Side-chain changes in an antibody Fv modelled against a DUF1844 protein

The target, from a DUF1844 domain-containing protein of an Omnitrophica bacterium, was: MNFALFISSLGMQALMHLGEVVNPLTNKKETDLKQAKQTIDILEILEKKTKGNLDKKEEQILRDILYETRMKYIEKAGQQK

The starting heavy-chain and light-chain variable domains were: VH: QVQLVQSGAEVKKPGASVKVSCKASGYSFIFSEFHWVRQAPGQGLEWIGKIFPLFLYTHFNQKFEDRATLTVDRSTSTVYMELSSLRSEDTAVYYCAKSPGSYMHYWGQGTTVTVSS VL: DIQMTQSPSSLSASVGDRVTITCRTSGNVNNYLAWYQQKPGKAPKLLIYNANNLADAVPSRFSGSGSGTDYTLTISSLQPEDFATYYCQHDYSLTETFGGGTKVEIK

The two are predicted to dock like this:
């Protein structure tokens, strides 16, 4: 396990809670916006705590994960109307 | 913007293998789910399987599990589908599709694979 | 695995007609259902996602409805460019499946 794999696993977990990826334990898509936001908040904490301490690859991966999960969260939260 | 460009047409003999490429551009490759779907002449769409480039995790339609292999090259943002032990009924157009999240929103142009004696 | 039954398998219609296509699933897919349009020699195009959401740049004459195991694609006023084959697809579970397709032909 390295940092890139660790943050990528959190990104995948956020997508599972956003209903974008099948949950491998249930083999079905499930949505839990509260858990999705909690996971995204963890990724944001990691971004702040690792600032200045990531190589270019790690920084790009974390940036992409945060962008994608935030955009999906906004989209799913808007669909609740 | 998002484009999926597939490799060219293939003609194969029964028992051979084929490897089709799908190059992605315009969006994050590693955080994307890629699907392969085929369509035999005059027939409907048939889902082959999918790959998560991030973990190299794959899942297949049971029909193809023994013969299909999905791989990635992260450096070129390319997904590959290899189908072995080809038969005439594998003659089809093979599509890659990208799902930013839920659905196959982006499709490649298709790759015709012909299996004949 | 969840099986998808589309009906009808083909239909003939005139420009301006209201067209309705149904998709029944063997198990509940919880609105994780999409509709695709495919013209000959072309890749499929996403029309509807999550059962009732219109994809970008898709005309408003297309709509999706339904829930549970019964889903419907409606074209409110058929246009010449709508003569195509339509497929439903679920991505609710790990193994995904397409319906058999509905060919919409000019009458």
């Amino acid at each position: 396990m390295n940092f890139a794999l660790f943050i990528s696993s959190l990104g995948m977990q956020a997508l599972m809670h956003l209903g974008e990826v099948v949950n491998p334990l249930t083999n079905k898509k499930e949505t839990d916006l509260k858990q999705a936001k909690q996971t995204i908040d963890i990724l944001e904490i990691l971004e702040k705590k690792t600032k200045g301490n990531l190589d270019k690859k790690e920084e790009q991966i974390l940036r992409d994960i945060l962008y994608e999960t935030r955009m999906k969260y906004i989209e799913k939260a808007g669909q609740q109307k | 913007q998002v484009q999926l460009v597939q490799s060219g047409a293939e003609v194969k003999k029964p028992g051979a293998s084929v490897k089709v490429s799908c190059k992605a551009s315009g969006y994050s490759f590693i955080f994307s789910e890629f699907h392969w779907v085929r369509q035999a002449p005059g027939q409907g769409l048939e889902w082959i399987g999918k790959i998560f480039p991030l973990f190299l995790y794959t899942h297949f339609n049971q029909k193809f599990e023994d013969r299909a292999t999905l791989t990635v090259d992260r450096s070129t943002s390319t997904v590959y589908m290899e189908l072995s032990s080809l038969r005439s009924e594998d003659t089809a157009v093979y599509y890659c599709a990208k799902s930013p999240g839920s659905y196959m929103h982006y499709w490649g142009q298709g790759t015709t694979v012909t299996v004949s004696s | 695995d969840i099986q998808m039954t589309q009906s009808p398998s083909s239909l003939s219609a005139s420009v301006g007609d209201r067209v309705t296509i149904t998709c029944r699933t063997s198990g509940n897919v919880n609105n994780y259902l999409a509709w695709y349009q495919q013209k000959p020699g072309k890749a499929p195009k996403l029309l509807i996602y999550n059962a009732n959401n219109l994809a970008d740049a898709v005309p408003s004459r297309f709509s999706g409805s339904g829930s549970g195991t019964d889903y419907t694609l409606t074209i409110s006023s058929l246009q010449p460019e709508d003569f195509a084959t339509y497929y439903c697809q679920h991505d609710y579970s790990l193994t995904e499946t397409f319906g058999g397709g509905t060919k919409v032909e000019i009458k």

The site comprised a helical face, including target Ser8, Met12, Leu15, Ile65, Glu68 and Lys72, and a loop spanning target Gly19 to Thr31. The heavy chain lay mainly against the helices and the light chain against the loop. Numbering is sequential along each chain. All structures and binding outcomes were computed, not measured.

With heavy-chain Pro100Lys + Gly101Ser, in CDR-H3, the binder was predicted to bind much like the running best, then the starting design. The backbone hydrogen bond from Pro100 to target Lys72 was lost, and both new residues only grazed the target. A new hydrogen bond from heavy-chain Ser102 to target Lys29 may have compensated. Neither change was kept.

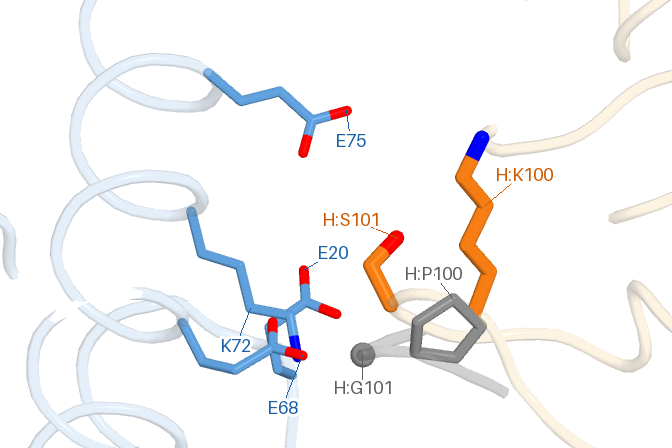
Heavy-chain Pro100Lys + Gly101Ser near target Glu20, Glu68, Lys72 and Glu75, with old side chains gray, new ones orange and target residues blue. The close-ups each come from a single predicted structure, whose polar contacts are dashed; the description keeps to bonds found in a majority of the models.

For heavy-chain Phe55Tyr + light-chain Tyr32Trp, modelling indicated severely impaired binding. Phe55, in CDR-H2, had rested on target Ser8, Ser9 and Met12. Tyr32, in CDR-L1, had lain against target Gly19 and Lys29 and hydrogen-bonded to Thr31. No reliable placement emerged, so neither change could be singled out, and both were dropped.

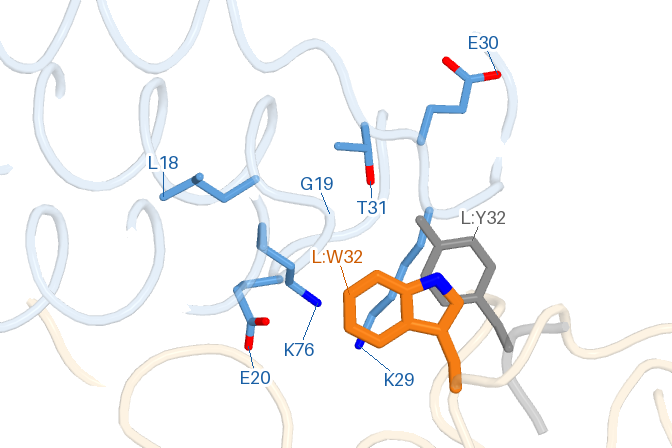
Light-chain Tyr32Trp near target Gly19, Lys29, Glu30 and Thr31.

Given heavy-chain Pro100Arg, predicted binding stayed level. Like lysine, arginine gave up the backbone bond to target Lys72, while heavy-chain Ser102 gained one to target Lys29. Heavy-chain Phe31 also withdrew from target Gly11 and Leu15. The positive charge found no salt-bridge partner, and the change was set aside.

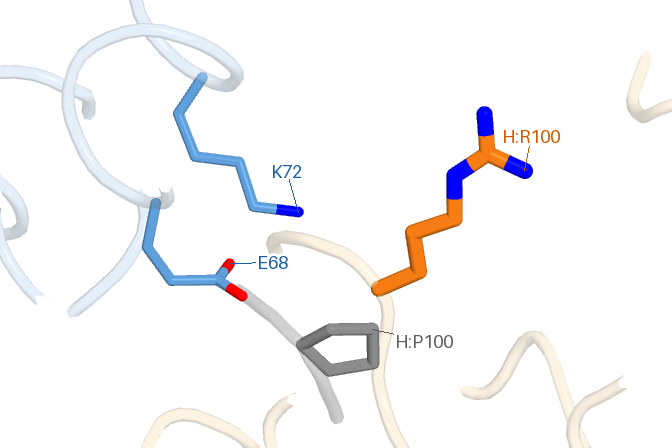
Heavy-chain Pro100Arg near target Glu68 and Lys72.

Introduced into the running best, light-chain Tyr92Phe produced no net change in modelled binding. This CDR-L3 residue kept its packing on target Lys28 and its backbone hydrogen bond with Lys29, although it no longer packed against the latter. The hydroxyl therefore seemed dispensable, but tyrosine was retained.

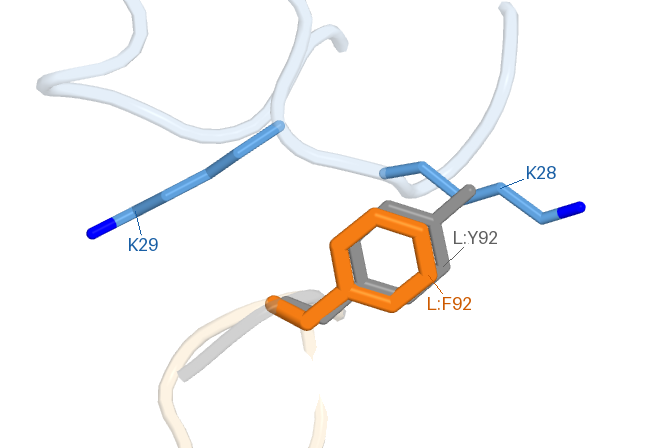
Light-chain Tyr92Phe beside target Lys28 and Lys29.

The binder bearing light-chain Tyr92Trp was expected to hold the target far worse than the running best. It could not be placed with confidence and was discarded. Since phenylalanine was tolerated, the larger indole may not have fitted beside target Lys28 and Lys29 while preserving the backbone pairing.

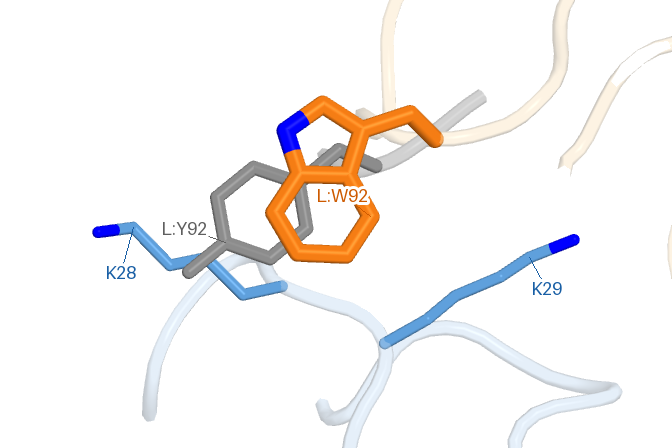
Light-chain Tyr92Trp beside target Lys28 and Lys29.

With heavy-chain Phe31Ala + light-chain Asp91Gly, the binder ended up weaker in the prediction. Phe31, in CDR-H1, had covered target Gly11, Leu15, Ile65 and Glu68, and Asp91, in CDR-L3, had formed a salt bridge with target Lys29. Either truncation could have mattered, and the bound arrangement was uncertain. Neither was kept.

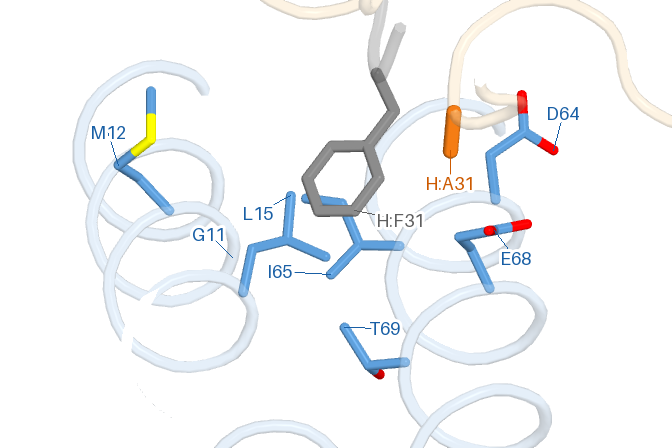
Heavy-chain Phe31Ala near target Gly11, Leu15, Ile65 and Glu68.

Modelling of heavy-chain Phe31Arg + light-chain Asn50Glu indicated impaired binding, again without a dependable complex. Asn50, in CDR-L2, had only brushed target Lys76 and Gln79. Each new charge had an opposite charge nearby, but arginine plausibly suited the greasy patch around target Leu15 and Ile65 poorly. The effects were not separated, and both changes were dropped.

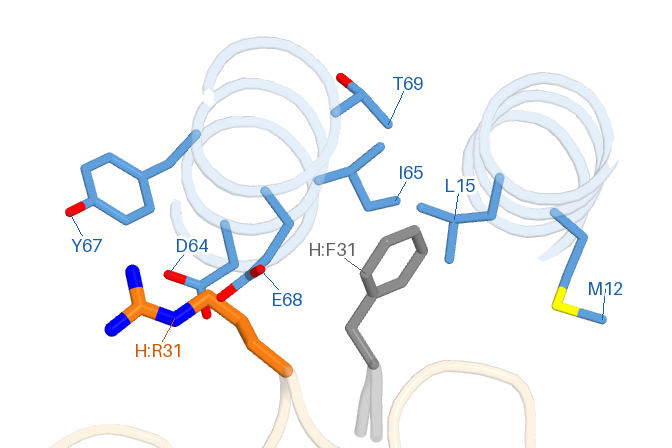
Heavy-chain Phe31Arg near target Leu15, Asp64, Ile65 and Glu68.

Given light-chain Asn53Arg + Asp91Ser, predicted binding rose. Asn53, in CDR-L2, had scarcely reached target Gln79, whereas the longer arginine lay against target Glu75 and formed a salt bridge with it. Ser91 replaced the salt bridge to target Lys29 with a hydrogen bond and kept the backbone bond. Heavy-chain Phe31 and Leu54 also gained packing on target Met12. The credit could not be divided, but an acid at position 91 was evidently not essential. This candidate became the running best.

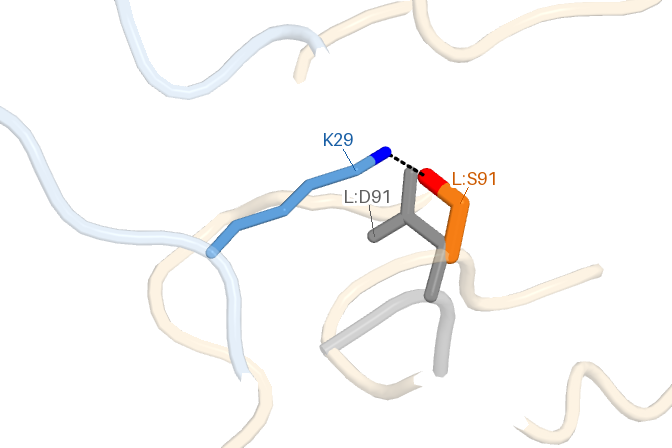
Light-chain Asp91Ser beside target Lys29.

Introduced into the new running best, heavy-chain Phe55Tyr + Gly101Ser left computed binding about the same. Tyr55 loosened the contact with target Met12, while Ser101 settled against target Glu20. Heavy-chain Ser102 lost a hydrogen bond to that residue's backbone. Gains and losses may have cancelled, and neither change was adopted.

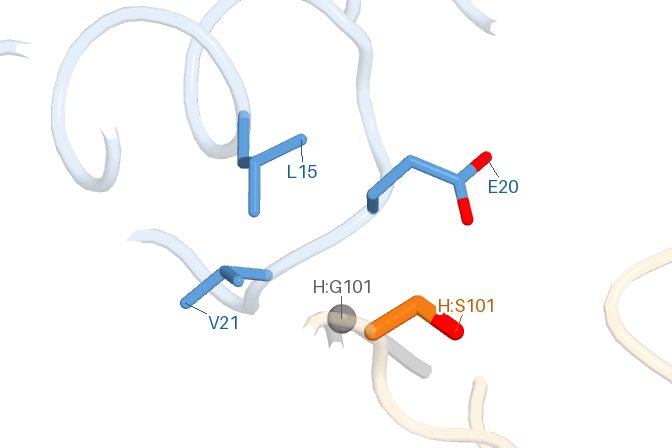
Heavy-chain Gly101Ser near target Leu15, Glu20 and Val21.

The binder bearing heavy-chain Tyr27Trp was expected to bind about as well as the running best. In CDR-H1, tyrosine had by now been resting on target Asp64, whereas tryptophan only skimmed Asp64 and Glu68. Extra aromatic bulk apparently offered little beside these acids, and tyrosine stayed.

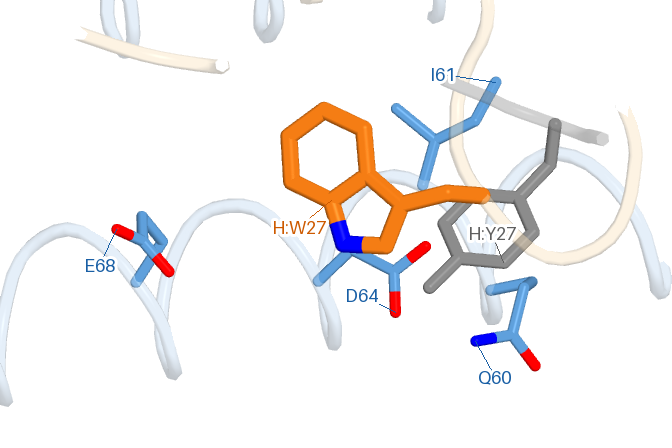
Heavy-chain Tyr27Trp near target Asp64 and Glu68.

With heavy-chain Leu54Phe + Pro100Arg, the binder ended up stronger in the prediction, and its position on the target shifted. Leu54, in CDR-H2, had contacted target Leu5, Ser8, Ser9 and Met12, while Phe54 bridged Ser8 and Ile61. Arg100 gave up proline's packing on target Glu68 and only approached Glu75. Heavy-chain Phe31 moved from target Gly11 and Met12 toward Asp64, and light-chain Arg53 hydrogen-bonded to the backbone of target Gln79. Pro100Arg had been neutral alone, which hinted at a role for the new ring, but that was in an earlier background. Both changes were carried forward.

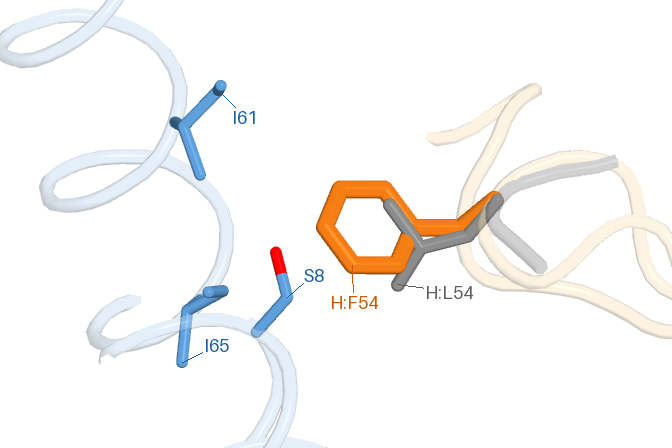
Heavy-chain Leu54Phe near target Ser8, Ile61 and Ile65, with the old binder laid onto the new pose.

For heavy-chain Glu33Phe, modelling indicated impaired binding. This CDR-H1 glutamate had made no persistent target contact. The new ring only grazed target Val21, while heavy-chain Phe52 lost its packing there, suggesting that the added bulk disturbed a useful neighbour. Glutamate was retained.

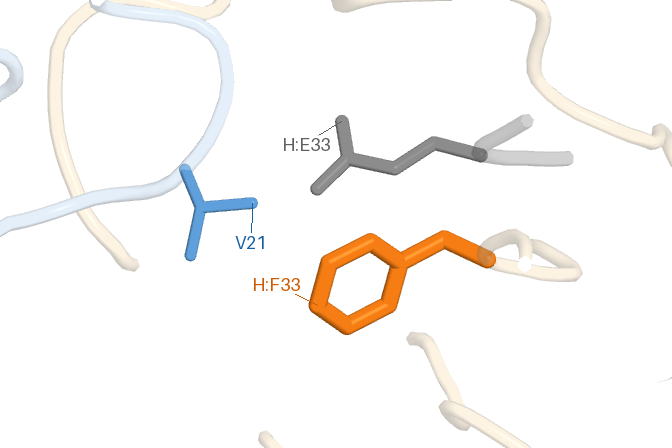
Heavy-chain Glu33Phe beside target Val21.

Given heavy-chain Glu33Phe + Tyr57Leu, predicted binding dropped steeply. Tyr57, in CDR-H2, had lightly touched target Val21, but leucine made no lasting contact, and Phe33 merely brushed target Glu20. The binder shifted, heavy-chain Phe52 again left target Val21, and heavy-chain Ser102 lost hydrogen bonds to target Gly19 and Lys29. The loss exceeded that from Glu33Phe alone, implying that Tyr57 helped seat the binder, at least in this setting. Both changes were dropped.

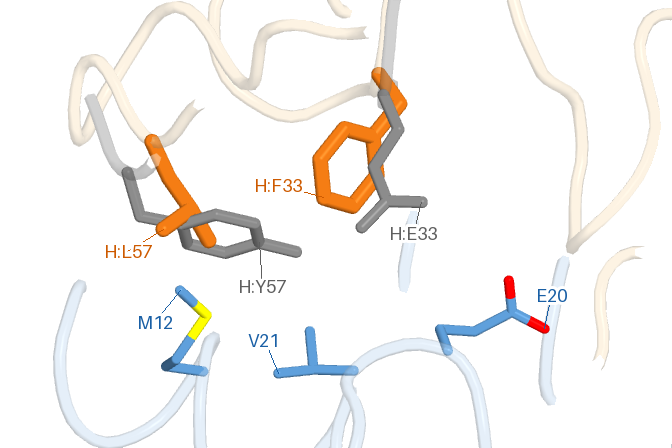
Heavy-chain Glu33Phe + Tyr57Leu near target Met12, Glu20 and Val21.

Introduced into the running best, light-chain Tyr32Trp produced a gain in modelled binding. Tyrosine had packed on target Lys29 and hydrogen-bonded to Thr31. Tryptophan gave up that bond but spread across Gly19, Lys29 and Glu30, so broader coverage of the loop probably outweighed the polar contact. Its earlier poor showing with heavy-chain Phe55Tyr may have reflected that pairing or the starting background. The change was kept.

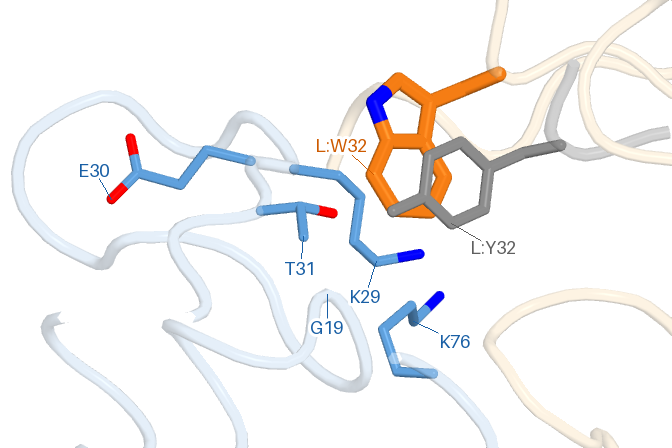
Light-chain Tyr32Trp near target Gly19, Lys29, Glu30 and Thr31.

The binder bearing heavy-chain Ser102Tyr + light-chain Ser93Lys was expected to bind far worse than the running best. Ser102 had hydrogen-bonded to target Lys29 and the backbone of Gly19 and Glu20, and Ser93 had rested on target Lys28. Tyrosine may have crowded that polar niche, and lysine may have been repelled by the target's lysines. With no trustworthy complex, these remained guesses, and neither change was kept.

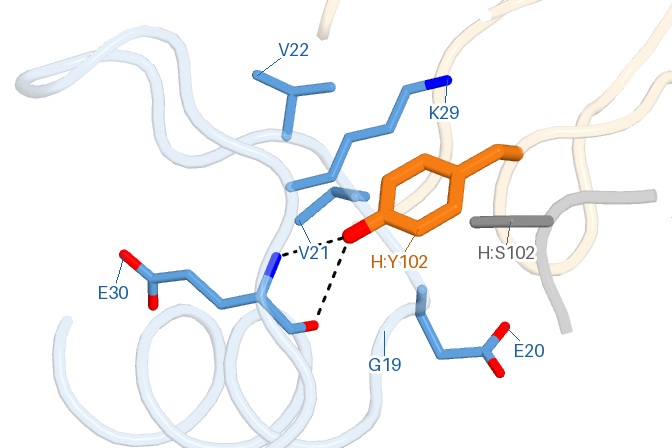
Heavy-chain Ser102Tyr near target Gly19, Glu20 and Lys29.

The best design overall carried heavy-chain Leu54Phe + Pro100Arg and light-chain Tyr32Trp + Asn53Arg + Asp91Ser. It was predicted to bind far better than the start, through a confidently modelled interface. Its sequences were: VH: QVQLVQSGAEVKKPGASVKVSCKASGYSFIFSEFHWVRQAPGQGLEWIGKIFPFFLYTHFNQKFEDRATLTVDRSTSTVYMELSSLRSEDTAVYYCAKSRGSYMHYWGQGTTVTVSS VL: DIQMTQSPSSLSASVGDRVTITCRTSGNVNNWLAWYQQKPGKAPKLLIYNANRLADAVPSRFSGSGSGTDYTLTISSLQPEDFATYYCQHSYSLTETFGGGTKVEIK

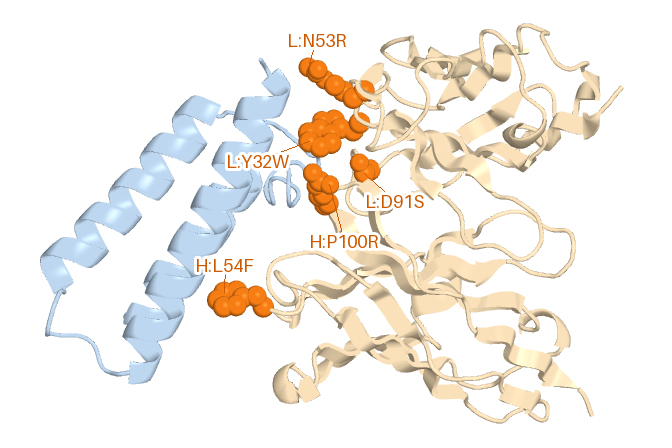
The whole final complex, with the target pale blue, the binder pale orange and side chains that differ from the start as orange spheres.

Taken together, the predictions favored aromatic residues at heavy-chain positions 31, 52, 54, 55 and 57, covering target Ser8, Met12, Leu15, Val21 and Ile65. They also favored arginines near target Glu75 and Gln79, although neither was shown to help alone. In the final model, heavy-chain Arg100 formed the salt bridge with Glu75, and light-chain Arg53 contacted Gln79.

On the target's loop, the favored arrangement was a broad ring at light-chain 32, small polar serines at heavy-chain 102 and light-chain 91, and backbone pairing from light-chain 92 and 94 to target Lys29 and Asn27. Light-chain 92 accepted tyrosine or phenylalanine.

The predictions disfavored tryptophan at light-chain 92 and phenylalanine at heavy-chain 33, especially with leucine at heavy-chain 57. Evidence from paired changes alone also argued against removing the ring at heavy-chain 31, enlarging heavy-chain 102 or adding positive charge at light-chain 93.